Mutating a nanobody against a DUF4180 domain-containing protein from Labedella

The nanobody covers a largely helical surface of its target, a DUF4180 domain-containing protein from Labedella. Small alanines and glycines lie there beside larger hydrophobic side chains, with polar and charged groups among them. All structures and changes in binding described here come from computation, and none has been seen in an experiment.

Target sequence: MESITYGENTVLLVDELGGALSTPDDATTLLEAAFSEHATVVAVPVGRFDPLFFDLSTGFAGEFLQKFVTYRIAIAIVGDISETIAGSAALSAFVVESNRGAHVWFVPDVSAIESLVGRLDPR

Starting nanobody sequence: QVQLVESGGGSVQAGGSLRLSCAASGQTLSTFTVGWFRQAPGKEREGVAALLSSDGETYYADSVKGRFTVSLDNAKNTVYLQMNSLKPEDTALYYCAAFRFDFGPDSDNLITFYWGQGTQVTVSA

Here is the predicted structure of the unmutated complex.
Amino acid sequence: MESITYGENTVLLVDELGGALSTPDDATTLLEAAFSEHATVVAVPVGRFDPLFFDLSTGFAGEFLQKFVTYRIAIAIVGDISETIAGSAALSAFVVESNRGAHVWFVPDVSAIESLVGRLDPR
Amino acid sequence: QVQLVESGGGSVQAGGSLRLSCAASGQTLSTFTVGWFRQAPGKEREGVAALLSSDGETYYADSVKGRFTVSLDNAKNTVYLQMNSLKPEDTALYYCAAFRFDFGPDSDNLITFYWGQGTQVTVSA
Repeated sequence: MESITYGENTVLLVDELGGALSTPDDATTLLEAAFSEHATVVAVPVGRFDPLFFDLSTGFAGEFLQKFVTYRIAIAIVGDISETIAGSAALSAFVVESNRGAHVWFVPDVSAIESLVGRLDPR
Repeated sequence: QVQLVESGGGSVQAGGSLRLSCAASGQTLSTFTVGWFRQAPGKEREGVAALLSSDGETYYADSVKGRFTVSLDNAKNTVYLQMNSLKPEDTALYYCAAFRFDFGPDSDNLITFYWGQGTQVTVSA
């Protein structure tokens, strides 16, 4: 895994290739890597998630993402989700609410994270 | 602690209209994002309409945009789905849902859902 630094914020970049992220233990593994790298943000390519992640009613997204909120590490979900949003009003509402905050971001590419790290609390 | 009861389902010919209602008890819906999901036989459940509590904005699946309208009557603690220009593809069991997003550091649940039992909508050609 590689990282990018924006001022005092390090973004851990999760590889596009790898096993599907499908359990809360997968979130813990990413958080352990983030702590090892002193990252404040973990950027996860959208294709790394099990598709059930985007059906909010399964509980997967809530449980997975809660780990990041609990440990105060932001997560950016990177890629084009326009087709997935088009099929889900609940996901559309969640994306809008998430993107207004400082915990979970849905962004088209990694470069969009630079403008968002200013929302994070100083360390 | 929120109970949701849907009504207004039924059978209608293609091109027709129906209005679904979802009455809530236990808590007021004004603090929830409220919405409608549907599930056709053999299909996954999909969220067709939502009204976000933080700003009152509405969101729709592309398959229903321009035809369906979600609204909330706070005084009656009731969410509605107005369905116009119905198609056979809209045939499904329709569920009301109330859900909340909580990003607080002390939150136990980032996403919480409460569900109704569903009301059947059947659209014939």

Residues are numbered sequentially along each chain, without an antibody numbering scheme. At the start, the nanobody's framework meets target Ser57, Ala86, Gly87, Ala89 and Ala90. Its second binding loop, CDR2, follows the target helix from Ala89 to Arg100, while its third, CDR3, covers target Leu56, Gly62, Leu65, Gln66, Phe94 and their neighbours. Each candidate is made by mutating the parent, meaning the best nanobody so far.

1. Tyr59 in CDR2 lies against target Ala89, Ser92, Ala93 and Val96. What follows from mutating Tyr59 to Trp? Prediction: The candidate is a poorer predicted binder, and Tyr59 stays. Tryptophan reaches only target Ser88 and Ala89. Nanobody Gly47 loses its backbone hydrogen bond to target Ala89, and nanobody Ala50 and Ala61 lose packing. The larger ring probably fits badly along the helix and holds its neighbours away.

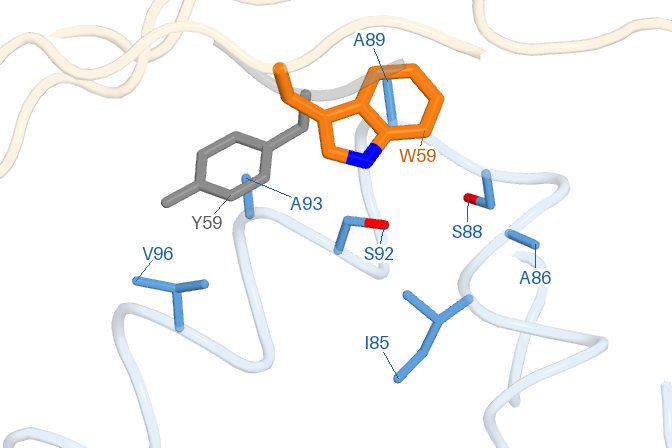
Tyr59 to Trp, with the old side chain gray, the new one orange and target residues, including Ser88, Ala89, Ser92 and Val96, blue. Dashes in these pictures mark polar contacts in a single prediction; the text counts only contacts that most of the models share.

2. Phe113 in CDR3 rests on target Leu56 and Ser57. How does Phe113 to Met fare? Prediction: This is a better predicted binder and becomes the parent. Methionine keeps only the contact with target Ser57, and nanobody Phe101 leaves target Ala93. A flexible side chain may be easier to accommodate here, but the contacts alone do not explain the gain.

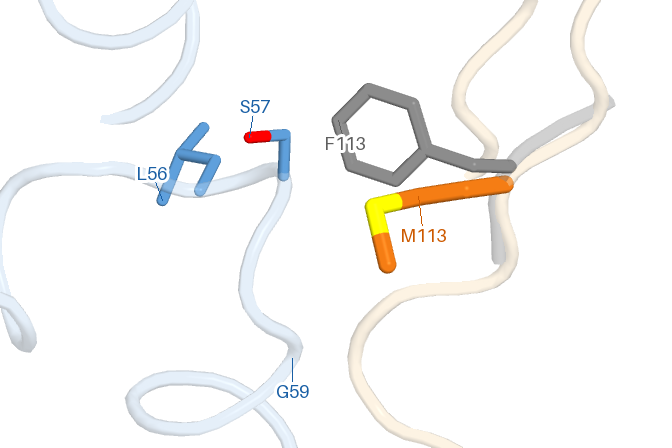
Phe113 to Met beside target Leu56, Ser57 and Gly59.

3. Ser107 in CDR3 hydrogen bonds through its backbone to target Gln66. What does Ser107 to Ala do? Prediction: It gives a poorer predicted binder, so serine is kept. Alanine only grazes target Gln66, and the bond is gone. Since alanine has the same backbone groups, the serine hydroxyl may help hold the loop where that bond can form.

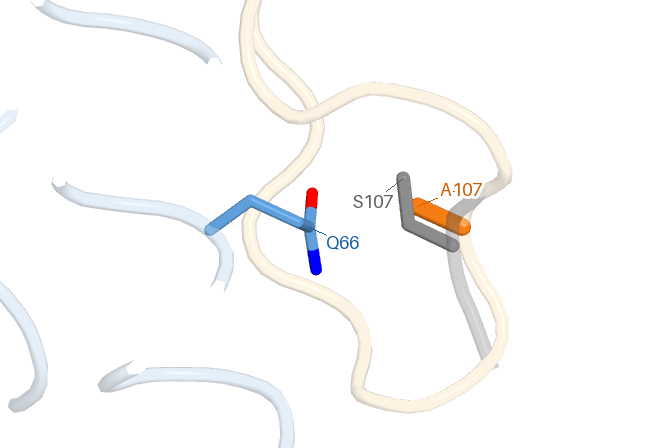
Ser107 to Ala beside target Gln66.

4. Leu110 in CDR3 contacts target Leu65, Gln66 and Phe94, and its backbone hydrogen bonds to that glutamine. What comes of Leu110 to Thr? Prediction: A better predicted binder results, and Thr110 is carried forward. Threonine keeps the backbone bond and the packing with target Leu65 and Phe94, while adding hydrogen bonds to both the backbone and side chain of target Gln66. Nanobody Asn109 also settles against target Gly62. Threonine probably suits this partly polar site by offering a methyl group and a hydroxyl together.

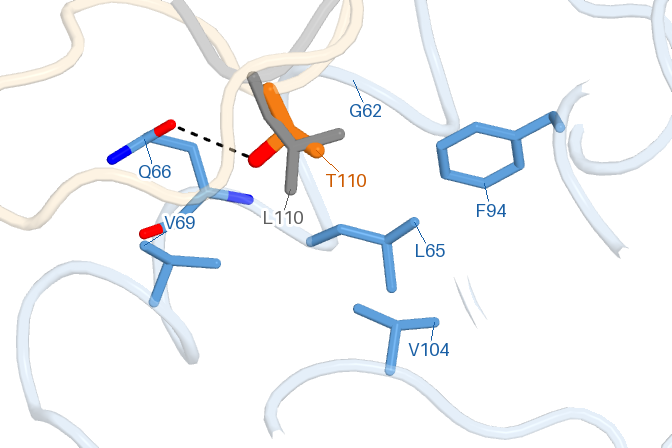
Leu110 to Thr among target Gly62, Leu65, Gln66 and Phe94.

5. Ser53 in CDR2 has no lasting contact with the target. How does Ser53 to Lys compare with the parent? Prediction: It is a much poorer predicted binder and is dropped. Lysine finds no stable partner on the target either. Nanobody Glu57 gains a salt bridge to target Arg100, while nanobody Ala61 leaves target Gly87. These changes do not account for so large a loss, which may involve the shape of the loop.

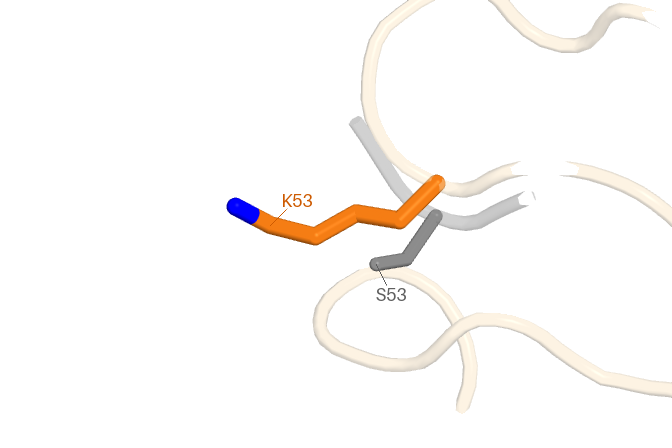
Ser53 to Lys, with no target residue near enough to be drawn.

6. Phe103 in CDR3 nestles against target Phe94, Ser98, His103 and Val104, while nanobody Met113 touches target Ser57. What happens with Phe103 to Met and Met113 to Phe together? Prediction: The pair makes a far poorer predicted binder, and neither mutation is kept. The nanobody shifts on the target, with Met103 meeting target Val69 and His103, and Phe113 meeting target Gly62 and Phe94. Nanobody Thr33 gains a hydrogen bond to target Glu97, but nanobody Asp62 loses its backbone bond to target Ala86. Removing the ring at 103 plausibly matters, although its effect cannot be separated from the reversal at 113.

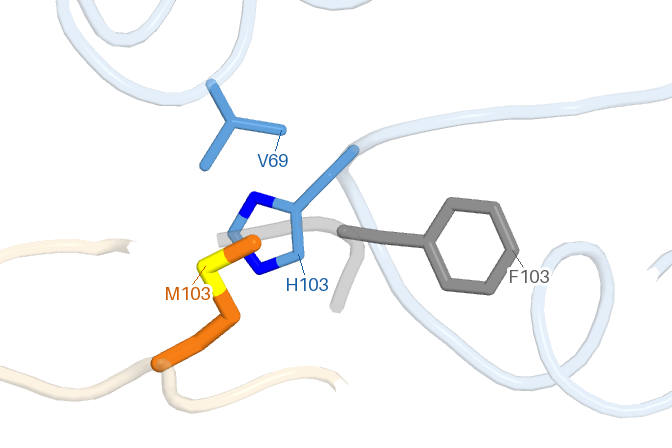
Phe103 to Met near target Val69 and His103, with the old binder laid onto the new pose.

7. Phe101 in CDR3 presses against target Phe94 and Glu97. What is the effect of Phe101 to His? Prediction: The candidate is a much poorer predicted binder, leaving the parent in place. Histidine touches both residues and adds a hydrogen bond to target Glu97. Although CDR3 picks up other contacts, nanobody Phe103 comes away from target Phe94 and Ser98. A polar ring seems to unsettle the hydrophobic cluster by more than the new bond repays.

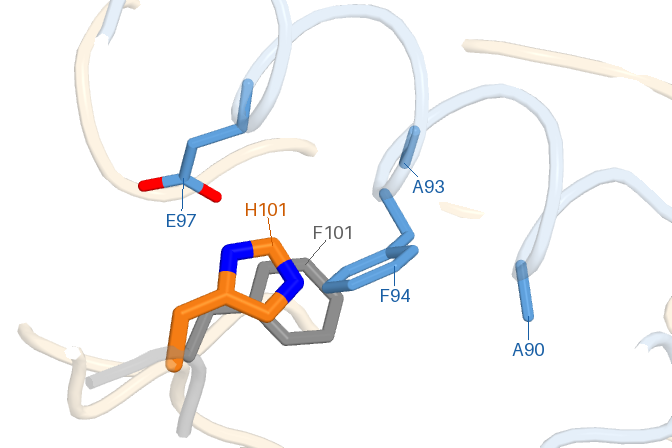
Phe101 to His beside target Ala93, Phe94 and Glu97.

8. Asn109 in CDR3 sits against target Gly62. How does Asn109 to Ile turn out? Prediction: Isoleucine makes a far poorer predicted binder, so Asn109 remains. The contact with target Gly62 survives, but nanobody Thr110 loses its packing with target Phe94. A bulky, purely hydrophobic side chain may distort this stretch of the loop, though the contact change is small for such a drop.

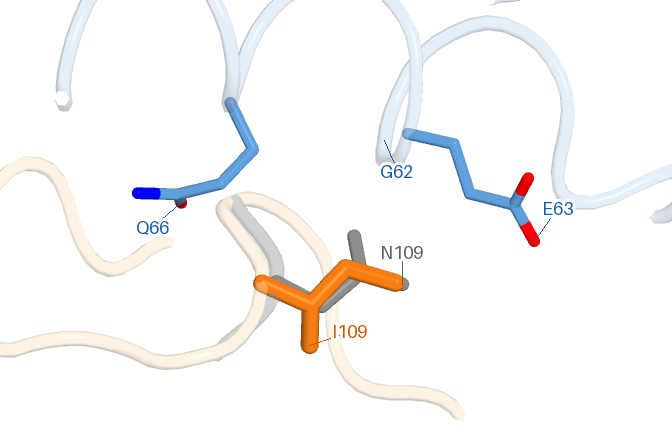
Asn109 to Ile near target Gly62, Glu63 and Gln66.

9. The parent's Phe101 still contacts target Phe94 and Glu97. What about Phe101 to Trp? Prediction: This is a much poorer predicted binder and is set aside. Tryptophan retains only target Phe94. Nanobody Asn109 leaves target Gly62, and nanobody Thr110 leaves target Leu65 and Phe94. The double ring is probably too large to fit without displacing other parts of CDR3.

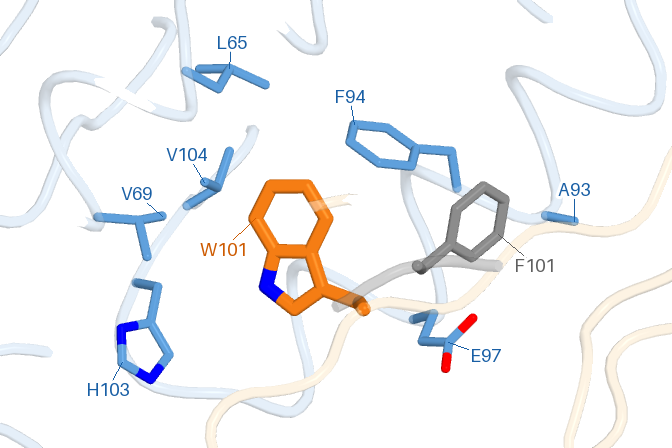
Phe101 to Trp among target Leu65, Ala93, Phe94 and Glu97.

10. Leu52 in CDR2 leans on target Ala93, Val96 and Glu97. Where does Leu52 to Thr leave the design? Prediction: It is a comparable predicted binder, and the parent is retained. Threonine just brushes target Ala93, and nanobody Ser54 loses its hydrogen bonds to target Glu97 and Arg100. The contacts do not explain why these losses cost so little.

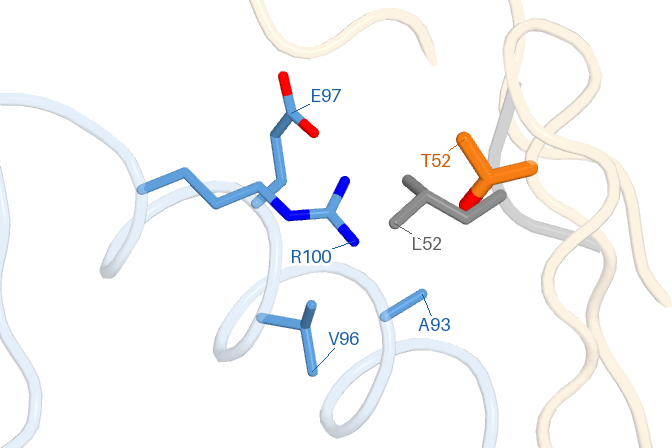
Leu52 to Thr beside target Ala93, Val96, Glu97 and Arg100.

11. Nanobody Phe101 and Phe103 both touch target Phe94, the first also reaching target Glu97 and the second target Ser98, His103 and Val104. What follows from Phe101 to Lys with Phe103 to Tyr? Prediction: Together they yield a far poorer predicted binder, and both phenylalanines stay. Lysine keeps the old packing partners and forms a salt bridge with target Glu97 and a hydrogen bond to its backbone. Tyrosine touches only target Val69 and His103, and nanobody Ser107 loses its backbone bond to target Gln66. Added polarity likely disrupts the aromatic cluster, but neither mutation can be blamed alone.

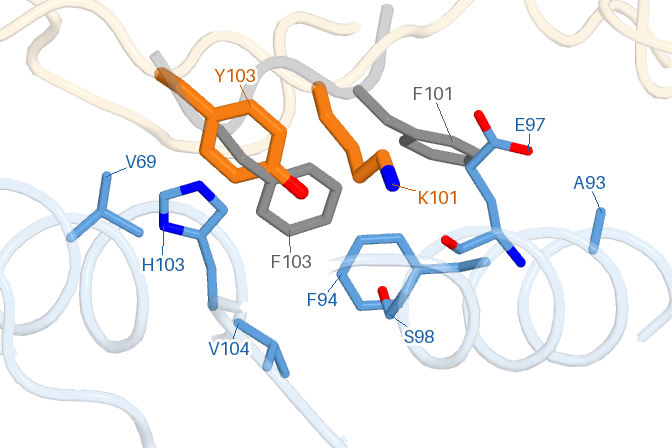
Phe101 to Lys and Phe103 to Tyr near target Val69, Phe94, Glu97 and His103.

12. Nanobody Thr110 touches target Leu65 and Phe94 and hydrogen bonds to target Gln66. How does Thr110 to Ile fare? Prediction: The result is a much poorer predicted binder, so threonine is kept. Isoleucine lies against target Leu65, Gln66 and Val69, with only its own backbone still hydrogen bonding, and nanobody Asn109 leaves target Gly62. Isoleucine branches as threonine does but, like the original leucine, is larger and has no hydroxyl. This suggests that threonine's advantage lies in its hydroxyl and compact size.

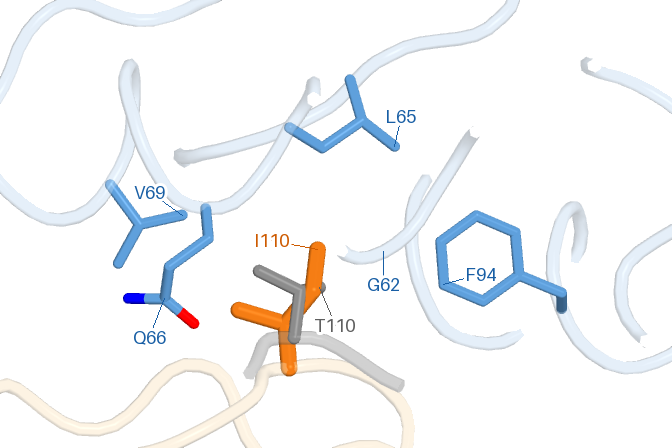
Thr110 to Ile among target Leu65, Gln66, Val69 and Phe94.

13. In CDR3, Asp108 scarcely reaches target Gln66, and Asn109 rests on target Gly62. What do Asp108 to Gln and Asn109 to Thr do together? Prediction: The candidate is about as good a predicted binder as the parent and does not replace it. Gln108 remains peripheral, while Thr109 touches target Gly62 and hydrogen bonds to its backbone. The backbones of nanobody Pro105 and Thr110 gain bonds to target Thr70 and Gly62, respectively. However, Thr110 loses its side-chain bonds to target Gln66 and its contact with target Phe94, so gains and losses may cancel.

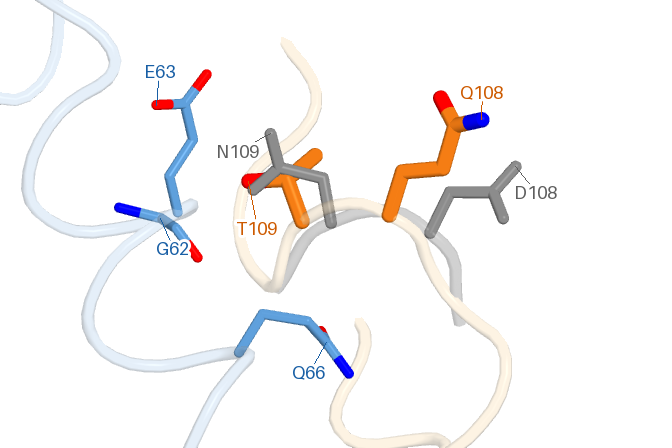
Asp108 to Gln and Asn109 to Thr near target Gly62, Glu63 and Gln66.

14. With the parent's Asn109 against target Gly62, what comes of Asn109 to Gly? Prediction: A far poorer predicted binder emerges and is discarded. Glycine trades that contact for a backbone hydrogen bond to target Gln66. Farther away, nanobody Tyr59 leaves target Ser92, and nanobody Asp62 loses its hold on target Ala86. Glycine may loosen the loop. Taken with isoleucine and threonine, it suggests that this position prefers a small polar side chain.

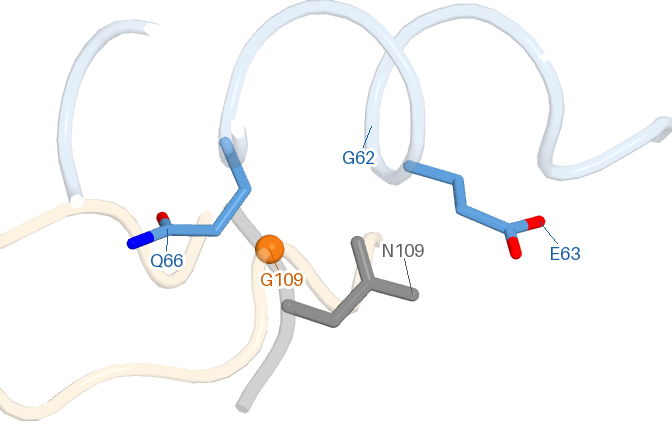
Asn109 to Gly beside target Gly62, Glu63 and Gln66.

15. In the current parent, Ser107 hydrogen bonds to target Gln66 through both backbone and side chain. What does Ser107 to Phe do? Prediction: It produces a much poorer predicted binder, and Ser107 remains. Phenylalanine keeps only the backbone bond. Nanobody Thr110 now rests against target Gln66 but loses its side-chain bonds to it, along with its contact with target Phe94. As with alanine, the missing hydroxyl probably matters, and the ring's bulk may add to the disturbance.

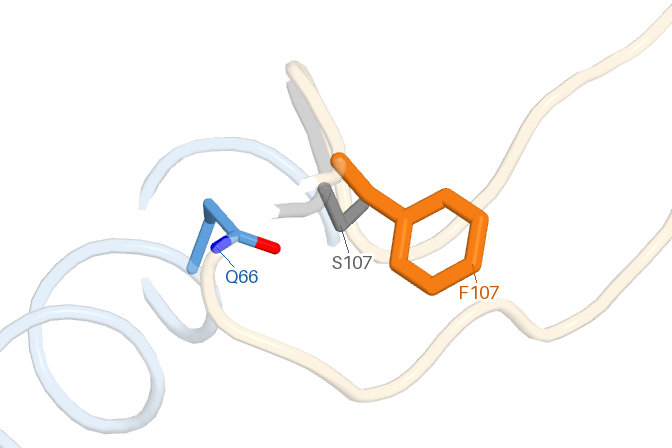
Ser107 to Phe next to target Gln66.

16. Thr33 in the first binding loop, CDR1, lightly brushes target Ala93, and Gly104 in CDR3 hardly meets target Gln66 and Val69. How do Thr33 to Asn and Gly104 to Ser fare together? Prediction: They give a better predicted binder, which becomes the parent. Asn33 has no persistent target contact, while the Ser104 backbone hydrogen bonds to target Gln66. Nanobody Phe101, Pro105 and Ile111 gain packing with target Ala93, Arg72 and Leu56, respectively, though nanobody Leu52 leaves target Val96 and nanobody Met113 leaves target Ser57. Replacing glycine may steady CDR3, but either mutation or both could be responsible.

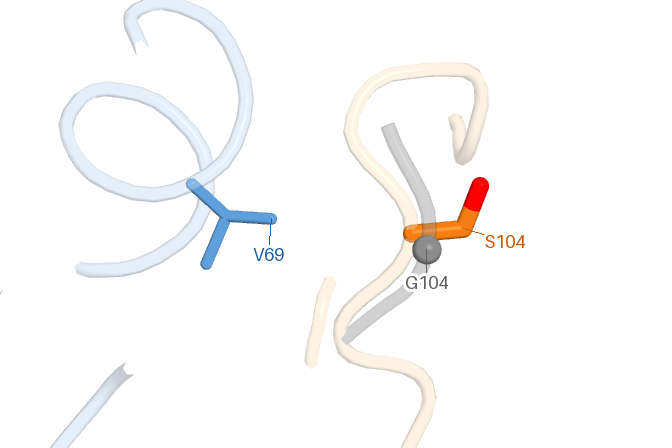
Gly104 to Ser near target Val69.

17. Ser54 in CDR2 hydrogen bonds to target Glu97 and Arg100. What is the effect of Ser54 to Asn? Prediction: Asparagine makes a poorer predicted binder, so serine stays. The bond to target Glu97 persists, but that to target Arg100 is lost. Nanobody Leu52 gains contact with target Ala93, while nanobody Thr110 leaves target Leu65. The short hydroxyl side chain probably fits between the two charged residues more easily than a longer amide.

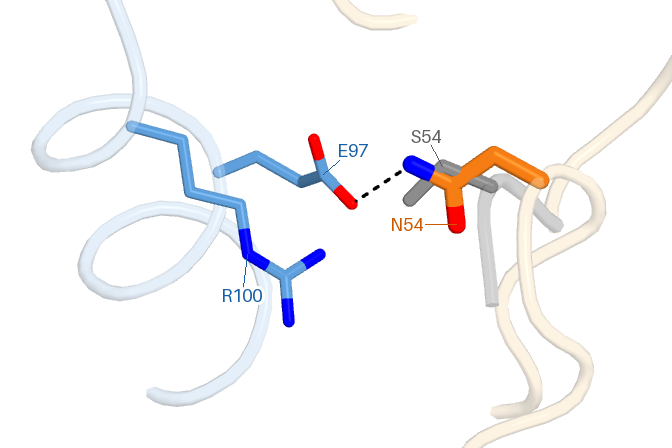
Ser54 to Asn beside target Glu97 and Arg100.

The best design overall is candidate 16, which carries Thr33 to Asn, Gly104 to Ser, Leu110 to Thr and Phe113 to Met. It is a much better predicted binder than the starting nanobody, and its interface is modelled with confidence.

Final nanobody sequence: QVQLVESGGGSVQAGGSLRLSCAASGQTLSTFNVGWFRQAPGKEREGVAALLSSDGETYYADSVKGRFTVSLDNAKNTVYLQMNSLKPEDTALYYCAAFRFDFSPDSDNTITMYWGQGTQVTVSA

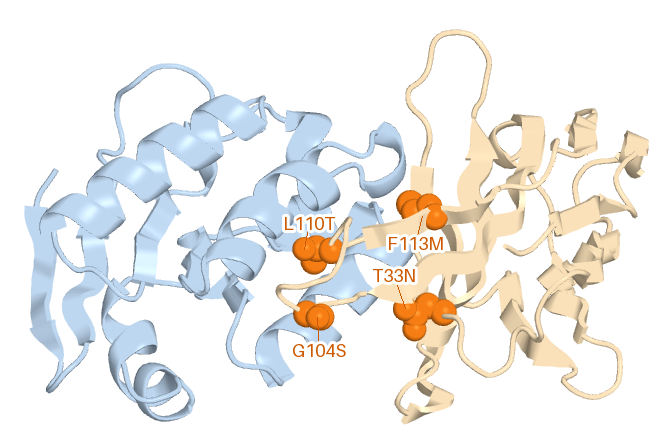
The whole final complex, with the target pale blue, the nanobody pale orange and the side chains that differ from the start as orange spheres.

Against this target, the predictions favor a hydrophobic cluster around target Phe94, supplied by nanobody Phe101, Phe103 and Ile111, next to small polar residues around target Gln66 and Gly62. These are threonine at nanobody position 110, serine at 107 and a residue such as asparagine at 109. They also favor methionine over phenylalanine at 113, and Asn33 and Ser104 as a pair. Along the target helix from Ala89 to Arg100, the preferred design keeps nanobody Tyr59 for packing and Ser54 for hydrogen bonds, while position 52 tolerates leucine or threonine.

The predictions argue against tryptophan at nanobody positions 59 and 101, polar replacements in the aromatic cluster, bulky hydrophobic residues at 107, 109 and 110, alanine at 107, glycine at 109, lysine at 53 and asparagine at 54. They favor a new hydrogen bond when the surrounding hydrophobic packing survives, and give little reward for one gained at its expense.